# Designing a minibinder against a ribbon-helix-helix protein

The target is the predicted DNA-binding ribbon-helix-helix domain-containing protein from Ligilactobacillus agilis.

Target sequence: MVKLTRKLITITEQQNQHLNTLSAQTGMPVTEIIRRMIDNSNEVNFKQIVGSNDAKLAEYKKVKASLKYYIYLLNRATNSISQIEKRVSSDSKLDYETLNVLNLIKQQLSDLRGDVDEYCKSNTNK

Starting binder: MNKKKKKKKIKKLLQKLLKILEDSVDELSNVIKNGKNDDKKEIKRIAGRIRKYAKKIKKLLQQ

This is the structural model for those sequences.
């Protein structure tokens, strides 16, 4: 069962109109549209969204790498492990995709372990 | 004035926990790669360890 939570955000009037138009065109509630946009985000898409040369976005990348991204990464890793466990319980075969997912998780944890030195040193560009 | 010692302890613990987690994921990959069909118990045991240490790491990051 997926738990739902609330986050208060402020959006522009143009963004609000865009969401309302999408809602009217699809019959889908605005909250569901936003959930699907979030679910369809990935590392490549995320770079496009926040990859501007704005100094504020560069600072945001550092925050992402230090806390929110680490939590997101750990949650994503444990969710993937739970899916593998479900496949085992239902006698589904484990395949190359499973090994690829595990290899990705291992690499992300290695990157996180490397980033811990930067997080704890507080030696990023201050 | 315990902030410096607390940060150093947290760093060391995070490094240890992340290494255990990384090694556990590698262990799971090896069990699956070896293709032993009767390793359901072992896979579940390793998966439980991964969830346990991931939870510990998340708690430390949120301090």
């Amino acid at each position: 069962m997926v738990k739902l939570t609330r986050k208060l955000i402020t959006i522009t009037e143009q963004q609000n109109q865009h969401l309302n138009t999408l809602s009217a065109q699809t019959g889908m509630p605005v909250t569901e549209i936003i959930r699907r946009m979030i679910d369809n985000s990935n590392e490549v898409n995320f770079k496009q969204i926040v990859g501007s040369n704005d100094a504020k976005l560069a600072e945001y990348k550092k925050v992402k790498a230090s806390l929110k991204y680490y939590i997101y990464l750990l949650n994503r890793a444990t969710n993937s492990i739970s899916q593998i466990e479900k496949r085992v319980s239902s006698d589904s075969k484990l395949d190359y995709e499973t090994l690829n997912v595990l290899n990705l998780i291992k690499q992300q944890l290695s990157d996180l372990r490397g980033d811990v030195d930067e997080y704890c040193k507080s030696n990023t560009n201050k | 004035m315990n902030k410096k010692k607390k940060k150093k302890k947290i760093k060391k613990l995070l490094q240890k926990l992340l290494k255990i987690l990384e090694d556990s994921v590698d262990e799971l990959s090896n069990v699956i790669k070896n293709g032993k069909n009767d390793d359901k118990k072992e896979i579940k045991r390793i998966a439980g360890r991964i969830r346990k240490y991931a939870k510990k790491i998340k708690k430390l990051l949120q301090q």

All structures and binding changes here are computed predictions, not laboratory measurements.

## The target's K106 to C120 stretch

Q: Trial 1 mutates the starting binder with K7->F/D26->Y/K33->S. What happens?

A: Predicted binding is weaker, so the starting design remains the parent. On binder helix 1, D26 forms a salt bridge with target K106, while K7 and K33 only graze the target. None of the replacements holds a steady contact. The lost charge pair is a plausible cause, though the mutations are not tested separately.

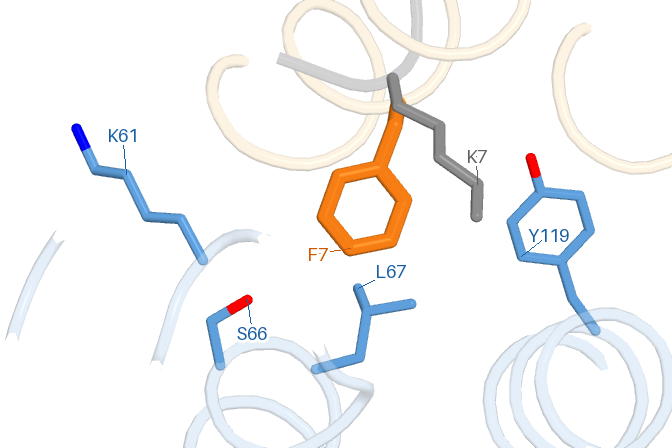
K7->F near target L67 and Y119 in superimposed designs, with the old side chain gray, the new one orange and target residues blue. The close-ups each come from a single predicted structure, whose polar contacts are dashed; the text goes by what most predictions agree on, which may be fewer bonds.

Q: How does L13->Y/E22->I/I43->V fare in trial 2?

A: Predicted affinity is about the same, and the parent stays. Binder position 22 trades its salt bridge with target R113 for packing against K106, L109 and R113, which may compensate. On binder helix 2, V43 touches target V88 as isoleucine did. Position 13 has no steady contact either way.

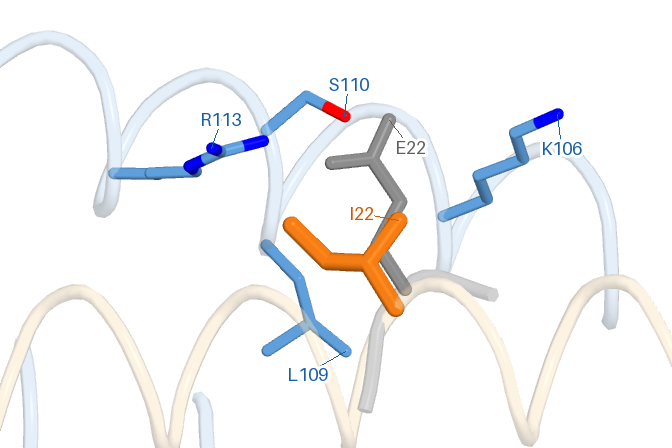
E22->I with target K106, L109, S110 and R113.

Q: What does K8->L/Q15->Y/A54->L do in trial 3?

A: It is predicted to boost binding and becomes the parent. Binder L8 reaches target C120 and T124, where lysine had no steady contact. Y15 gives up glutamine's hydrogen bond to target D117, but packs against D117 and R113 and hydrogen-bonds to the latter. L54 nestles against target L74, A77 and T78, a patch alanine hardly reached. Added nonpolar contact probably helps, but no one mutation can claim the credit.

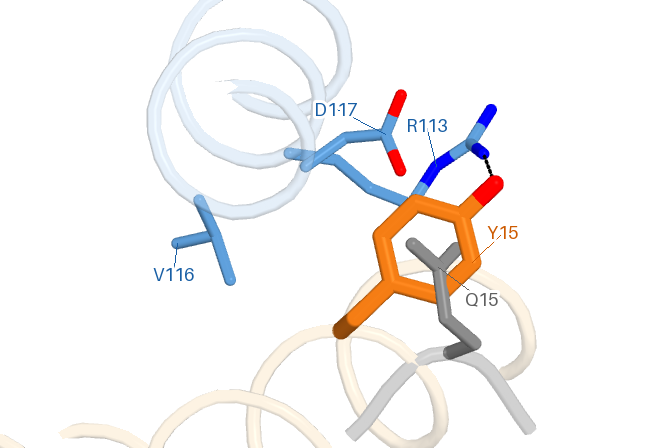
Q15->Y with target R113, V116 and D117.

## The target's V88 region and the middle of the interface

Q: Trial 4 makes the single mutation K44->L. How does it compare?

A: It scores far below the parent and is dropped. Binder K44, on helix 2, lies against target V88 and S89 and hydrogen-bonds to S89. The mutant docks differently, with L44 beside target V101. Leucine cannot make that hydrogen bond, which may matter in this parent, but the contacts do not establish why the binder moves.

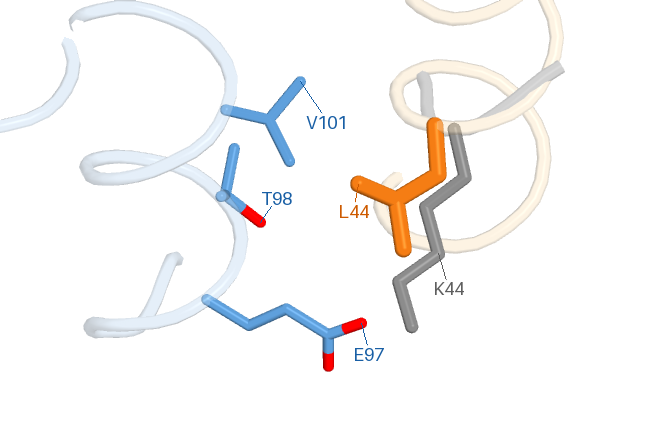
K44->L in superimposed designs, with target E97, T98 and V101.

Q: What follows from Y15->I/D26->K/K44->N in trial 5?

A: Predicted affinity is much lower, and the parent is kept. The binder shifts, putting I15 against target Y69 and Y70 and leaving K26 and N44 without steady partners. In the parent's pose, K26 would face target K106, replacing attraction with repulsion. That could contribute, as could the other losses.

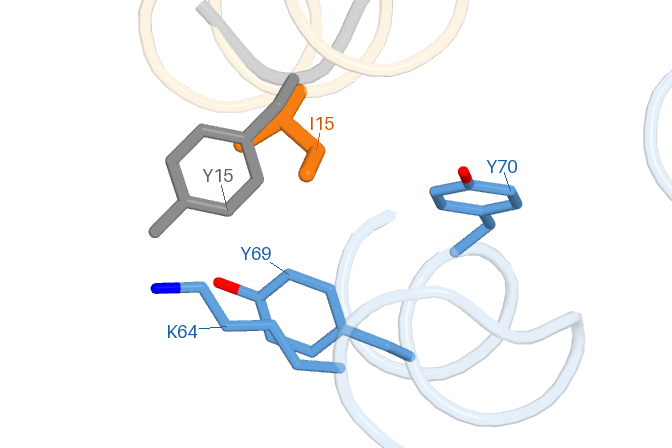
Y15->I in superimposed designs, with target K64, Y69 and Y70.

Q: Does L18->I make a difference in trial 6?

A: Predicted binding is essentially unchanged, so L18 stays. Isoleucine on binder helix 1 keeps leucine's contacts with target L112 and R113 and adds L109. This greasy site appears to accept either shape.

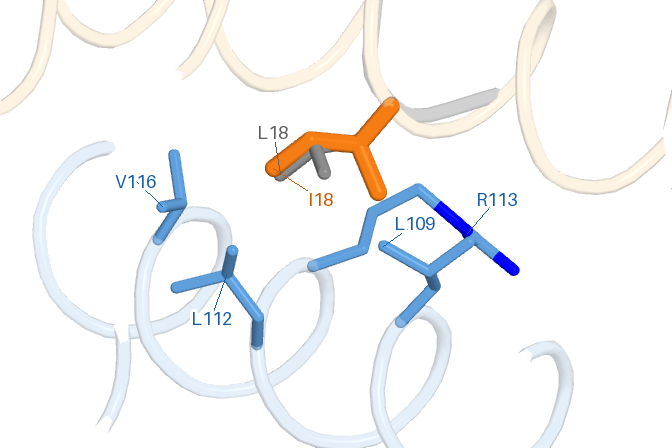
L18->I with target L109, L112, R113 and V116.

Q: Where does trial 7, L28->Y/K33->Y/K40->F, land?

A: It underperforms badly in silico and is set aside. In the parent, binder L28 touches target L102, K33 touches L99, and K40 rests on V88 while pairing with D91. Three aromatic rings may crowd this end, and phenylalanine cannot form the salt bridge. The mutant cannot be placed reliably, so these remain guesses.

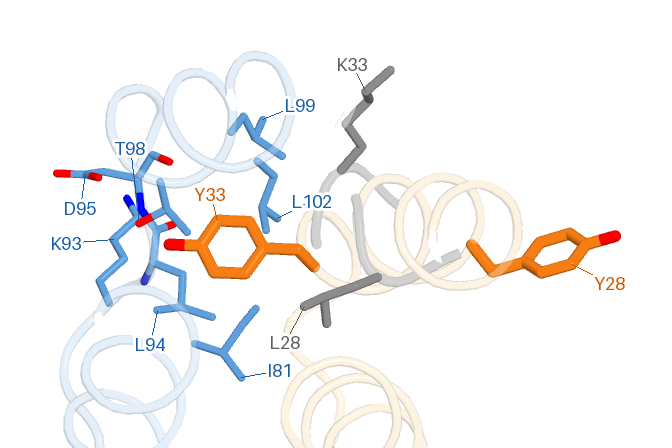
L28->Y/K33->Y overlaid on the parent's pose, with target L94, L99 and L102.

Q: And D26->E/K40->S/L54->D in trial 8?

A: These mutations are predicted to diminish binding sharply and are not kept. Again, no dependable pose emerges. Binder E26 retains the charge that pairs with target K106, but S40 cannot form a salt bridge with D91. D54 would put a charge against the largely nonpolar patch at target L74 and A77, where shedding its water is likely costly.

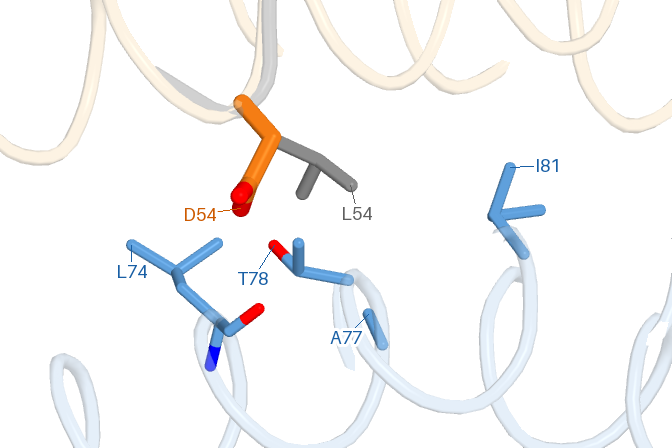
L54->D overlaid on the parent's pose, with target L74, A77, T78 and I81.

## Around target L74 and R113

Q: What is the effect of I57->E in trial 9?

A: It scores level with the parent, which stays. Glutamate on binder helix 2 still touches target L74, although neighboring L54 loses that contact. Position 57 may be exposed enough for the side chain's carbons to pack while its charge stays in water.

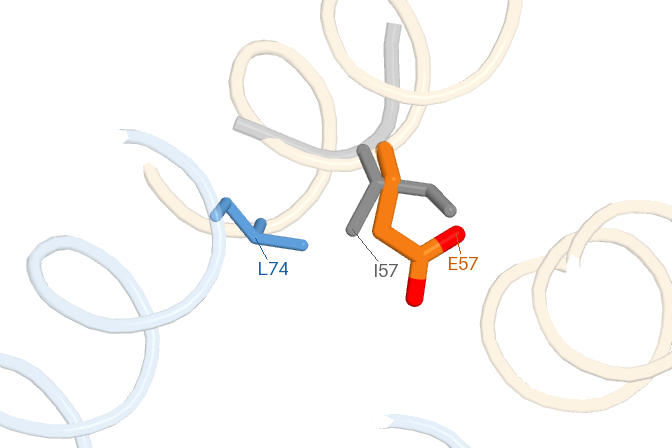
I57->E with target L74.

Q: Trial 10 tries Y15->K. What is the result?

A: Predicted affinity hardly moves, and Y15 is retained. Binder K15 also packs against target R113 and D117, exchanging the hydrogen bond to R113 for a salt bridge with D117. This charged patch seems to accommodate either a ring or a long basic chain.

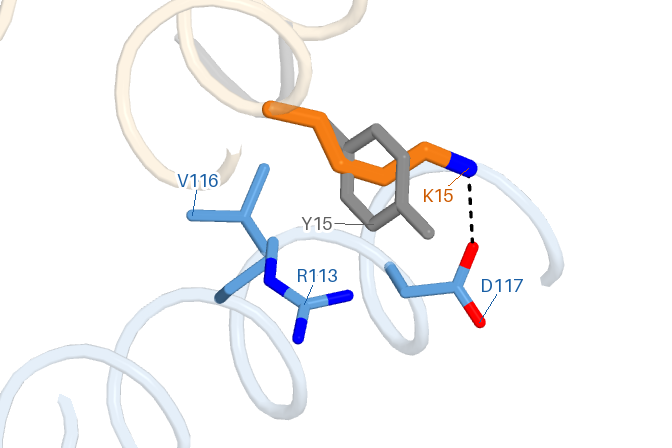
Y15->K with target R113, V116 and D117.

Q: How does L18->Q/L54->I/I57->T compare in trial 11?

A: Predicted binding is far weaker, so the parent stands. The binder adopts another pose: Q18 meets target Y69 and L73, while I54 and T57 move to the area around target L112, formerly occupied by binder L18. Making two hydrophobic contacts more polar while reshaping a third may undermine the original fit.

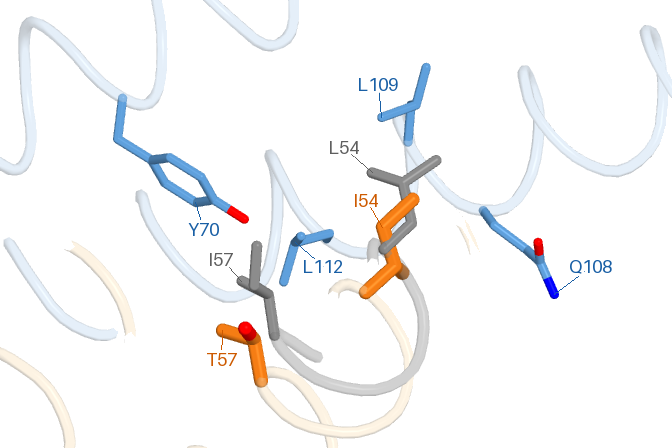
L54->I/I57->T in superimposed designs, with target Y70, Q108, L109 and L112.

Q: What comes of L8->K/Y15->K/L54->A in trial 12?

A: The mutant scores well below the parent and is discarded. Binder K8 loses the contacts with target C120 and T124, and A54 only brushes L74 and T78. K15 again pairs with target D117. Since Y15->K alone is neutral, the drop points to losing L8, L54 or both, suggesting that at least one leucine drives the gain in trial 3.

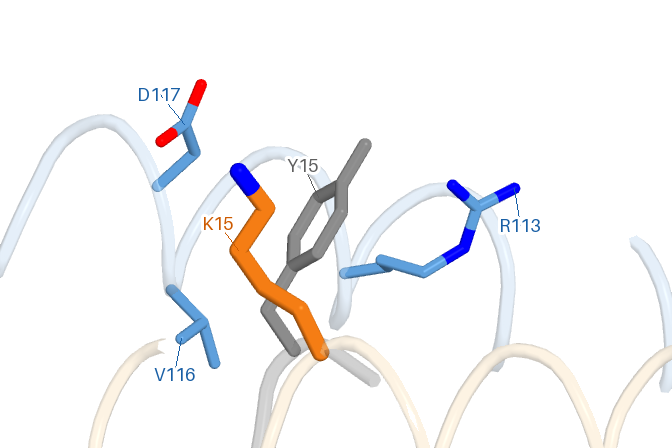
Y15->K with target R113, V116 and D117.

## Toward the ends of the helices

Q: Does L28->M change the picture in trial 13?

A: It performs much like the parent in silico and is not adopted. Methionine on binder helix 1 keeps the contact with target L102 and also reaches I84. A flexible nonpolar chain evidently fits, but an extra contact need not raise predicted affinity.

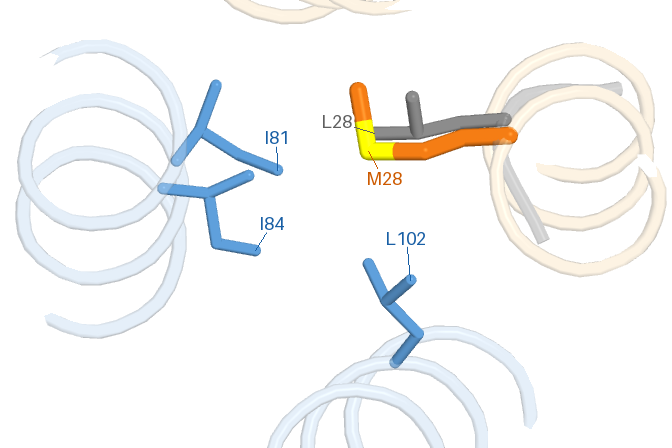
L28->M with target I81, I84 and L102.

Q: What about L61->K in trial 14?

A: Predicted affinity is lower, so leucine stays. At the end of binder helix 2, L61 packs against target L67 and I71. Lysine keeps L67 but exchanges I71 for Y70, and gains no charge partner. This hydrophobic surface probably suits leucine better than a charged side chain.

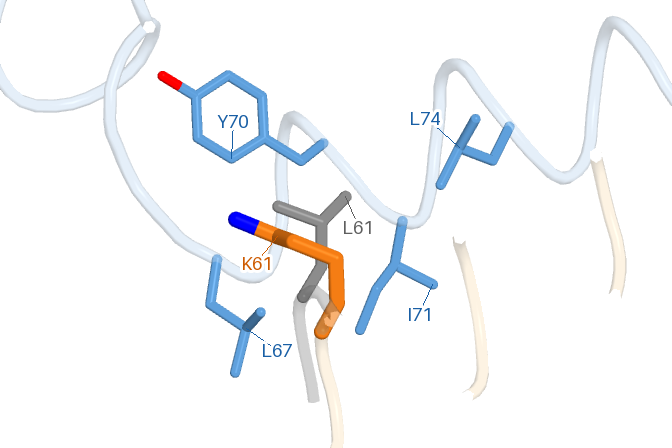
L61->K with target L67, Y70, I71 and L74.

Q: How does K11->M fare in trial 15?

A: It outperforms the parent in silico and replaces it. In the parent, binder K11 rests on target Y119 without a salt bridge. Methionine keeps that contact and adds V116, while binder K7 now also touches Y119. An uncharged chain of similar length likely sits more comfortably on these hydrophobic residues.

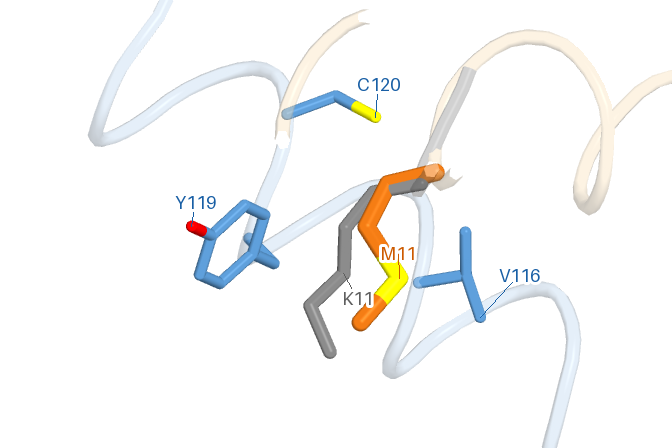
K11->M with target V116, Y119 and C120.

Q: Trial 16 combines K7->R/E42->K/K44->L/I57->A. What happens?

A: Predicted binding is stronger, making this the new parent. Binder R7 stays on target Y119, position 42 still has no steady contact, and A57 only skims target L74. L44 loses the hydrogen bond to target S89 and packs against E85 and V88. K44->L alone fares very poorly in trial 4, so its effect apparently depends on the surrounding sequence. The contacts do not reveal which mutation brings the gain.

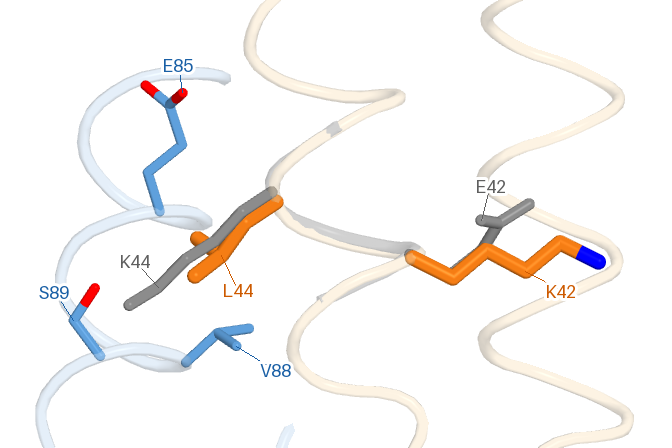
K44->L/E42->K with target E85, V88 and S89.

Q: What does Y15->W do in trial 17?

A: It scores about even with the parent, and tyrosine stays. The larger ring of binder W15 still covers target R113 and D117 but lacks the hydrogen bond to R113. As with lysine, that bond appears dispensable.

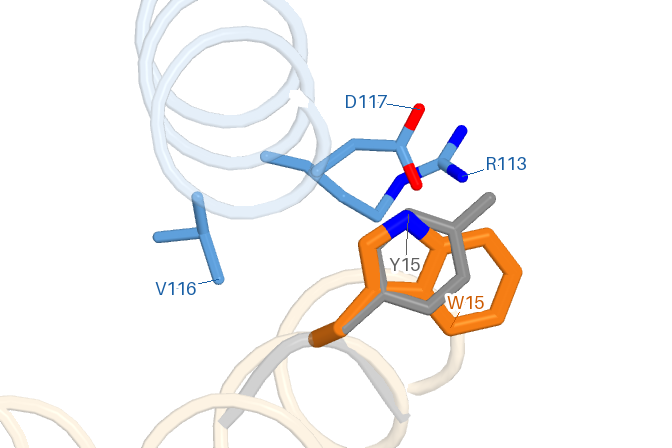
Y15->W with target R113, V116 and D117.

Q: How does K58->S compare in trial 18?

A: Predicted affinity is similar, so K58 is retained. Serine on binder helix 2 preserves the hydrogen bond to target N75 and touches L74 instead of I71. A short polar side chain seems sufficient here.

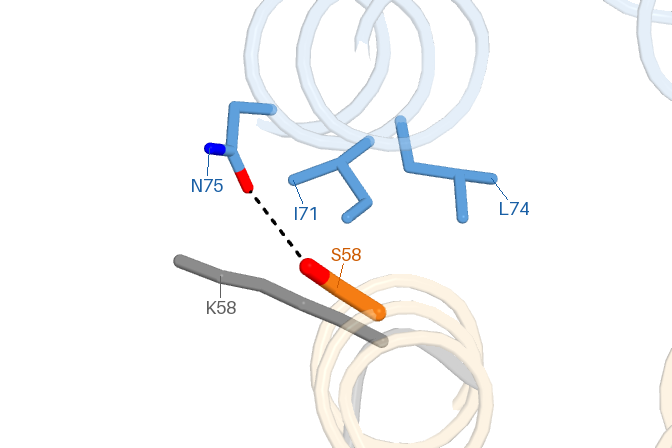
K58->S with target I71, L74 and N75.

## The whole interface

The best design is the parent from trial 16, which also carries the mutations from trials 3 and 15. It scores far above the start, with a confidently predicted interface.

Final binder: MNKKKKRLKIMKLLYKLLKILEDSVDELSNVIKNGKNDDKKKILRIAGRIRKYLKKAKKLLQQ

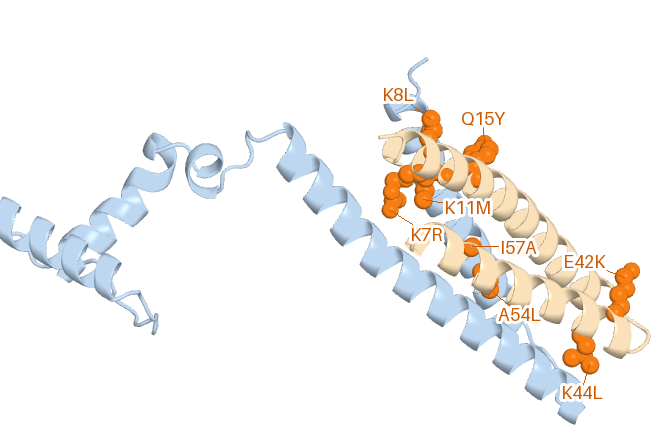
The final complex, with the target pale blue, the binder pale orange and side chains that differ from the start as orange spheres.

The predictions favor hydrophobic side chains along both binder helices. Methionine at 11, against target V116 and Y119, and leucine at 61, against L67 and I71, have direct support from single mutations. Leucines at 8, by target C120, and 54, by A77, are supported as a pair. Position 18 accepts leucine or isoleucine against target L112, and 28 accepts leucine or methionine against L102.

Among polar contacts, the predictions favor keeping binder D26 with target K106 and binder K40 with D91, although both are only changed alongside other mutations. Position 15 takes tyrosine, tryptophan or lysine over target R113 and D117, position 58 takes lysine or serine beside N75, and 57 tolerates a charge.

The predictions disfavor lysine at 61 and, less certainly, a charge at 54, a polar residue at 18, and aromatic rings together at 28, 33 and 40. Leucine at 44 is favored only in combination with other mutations, so it needs checking in each new parent.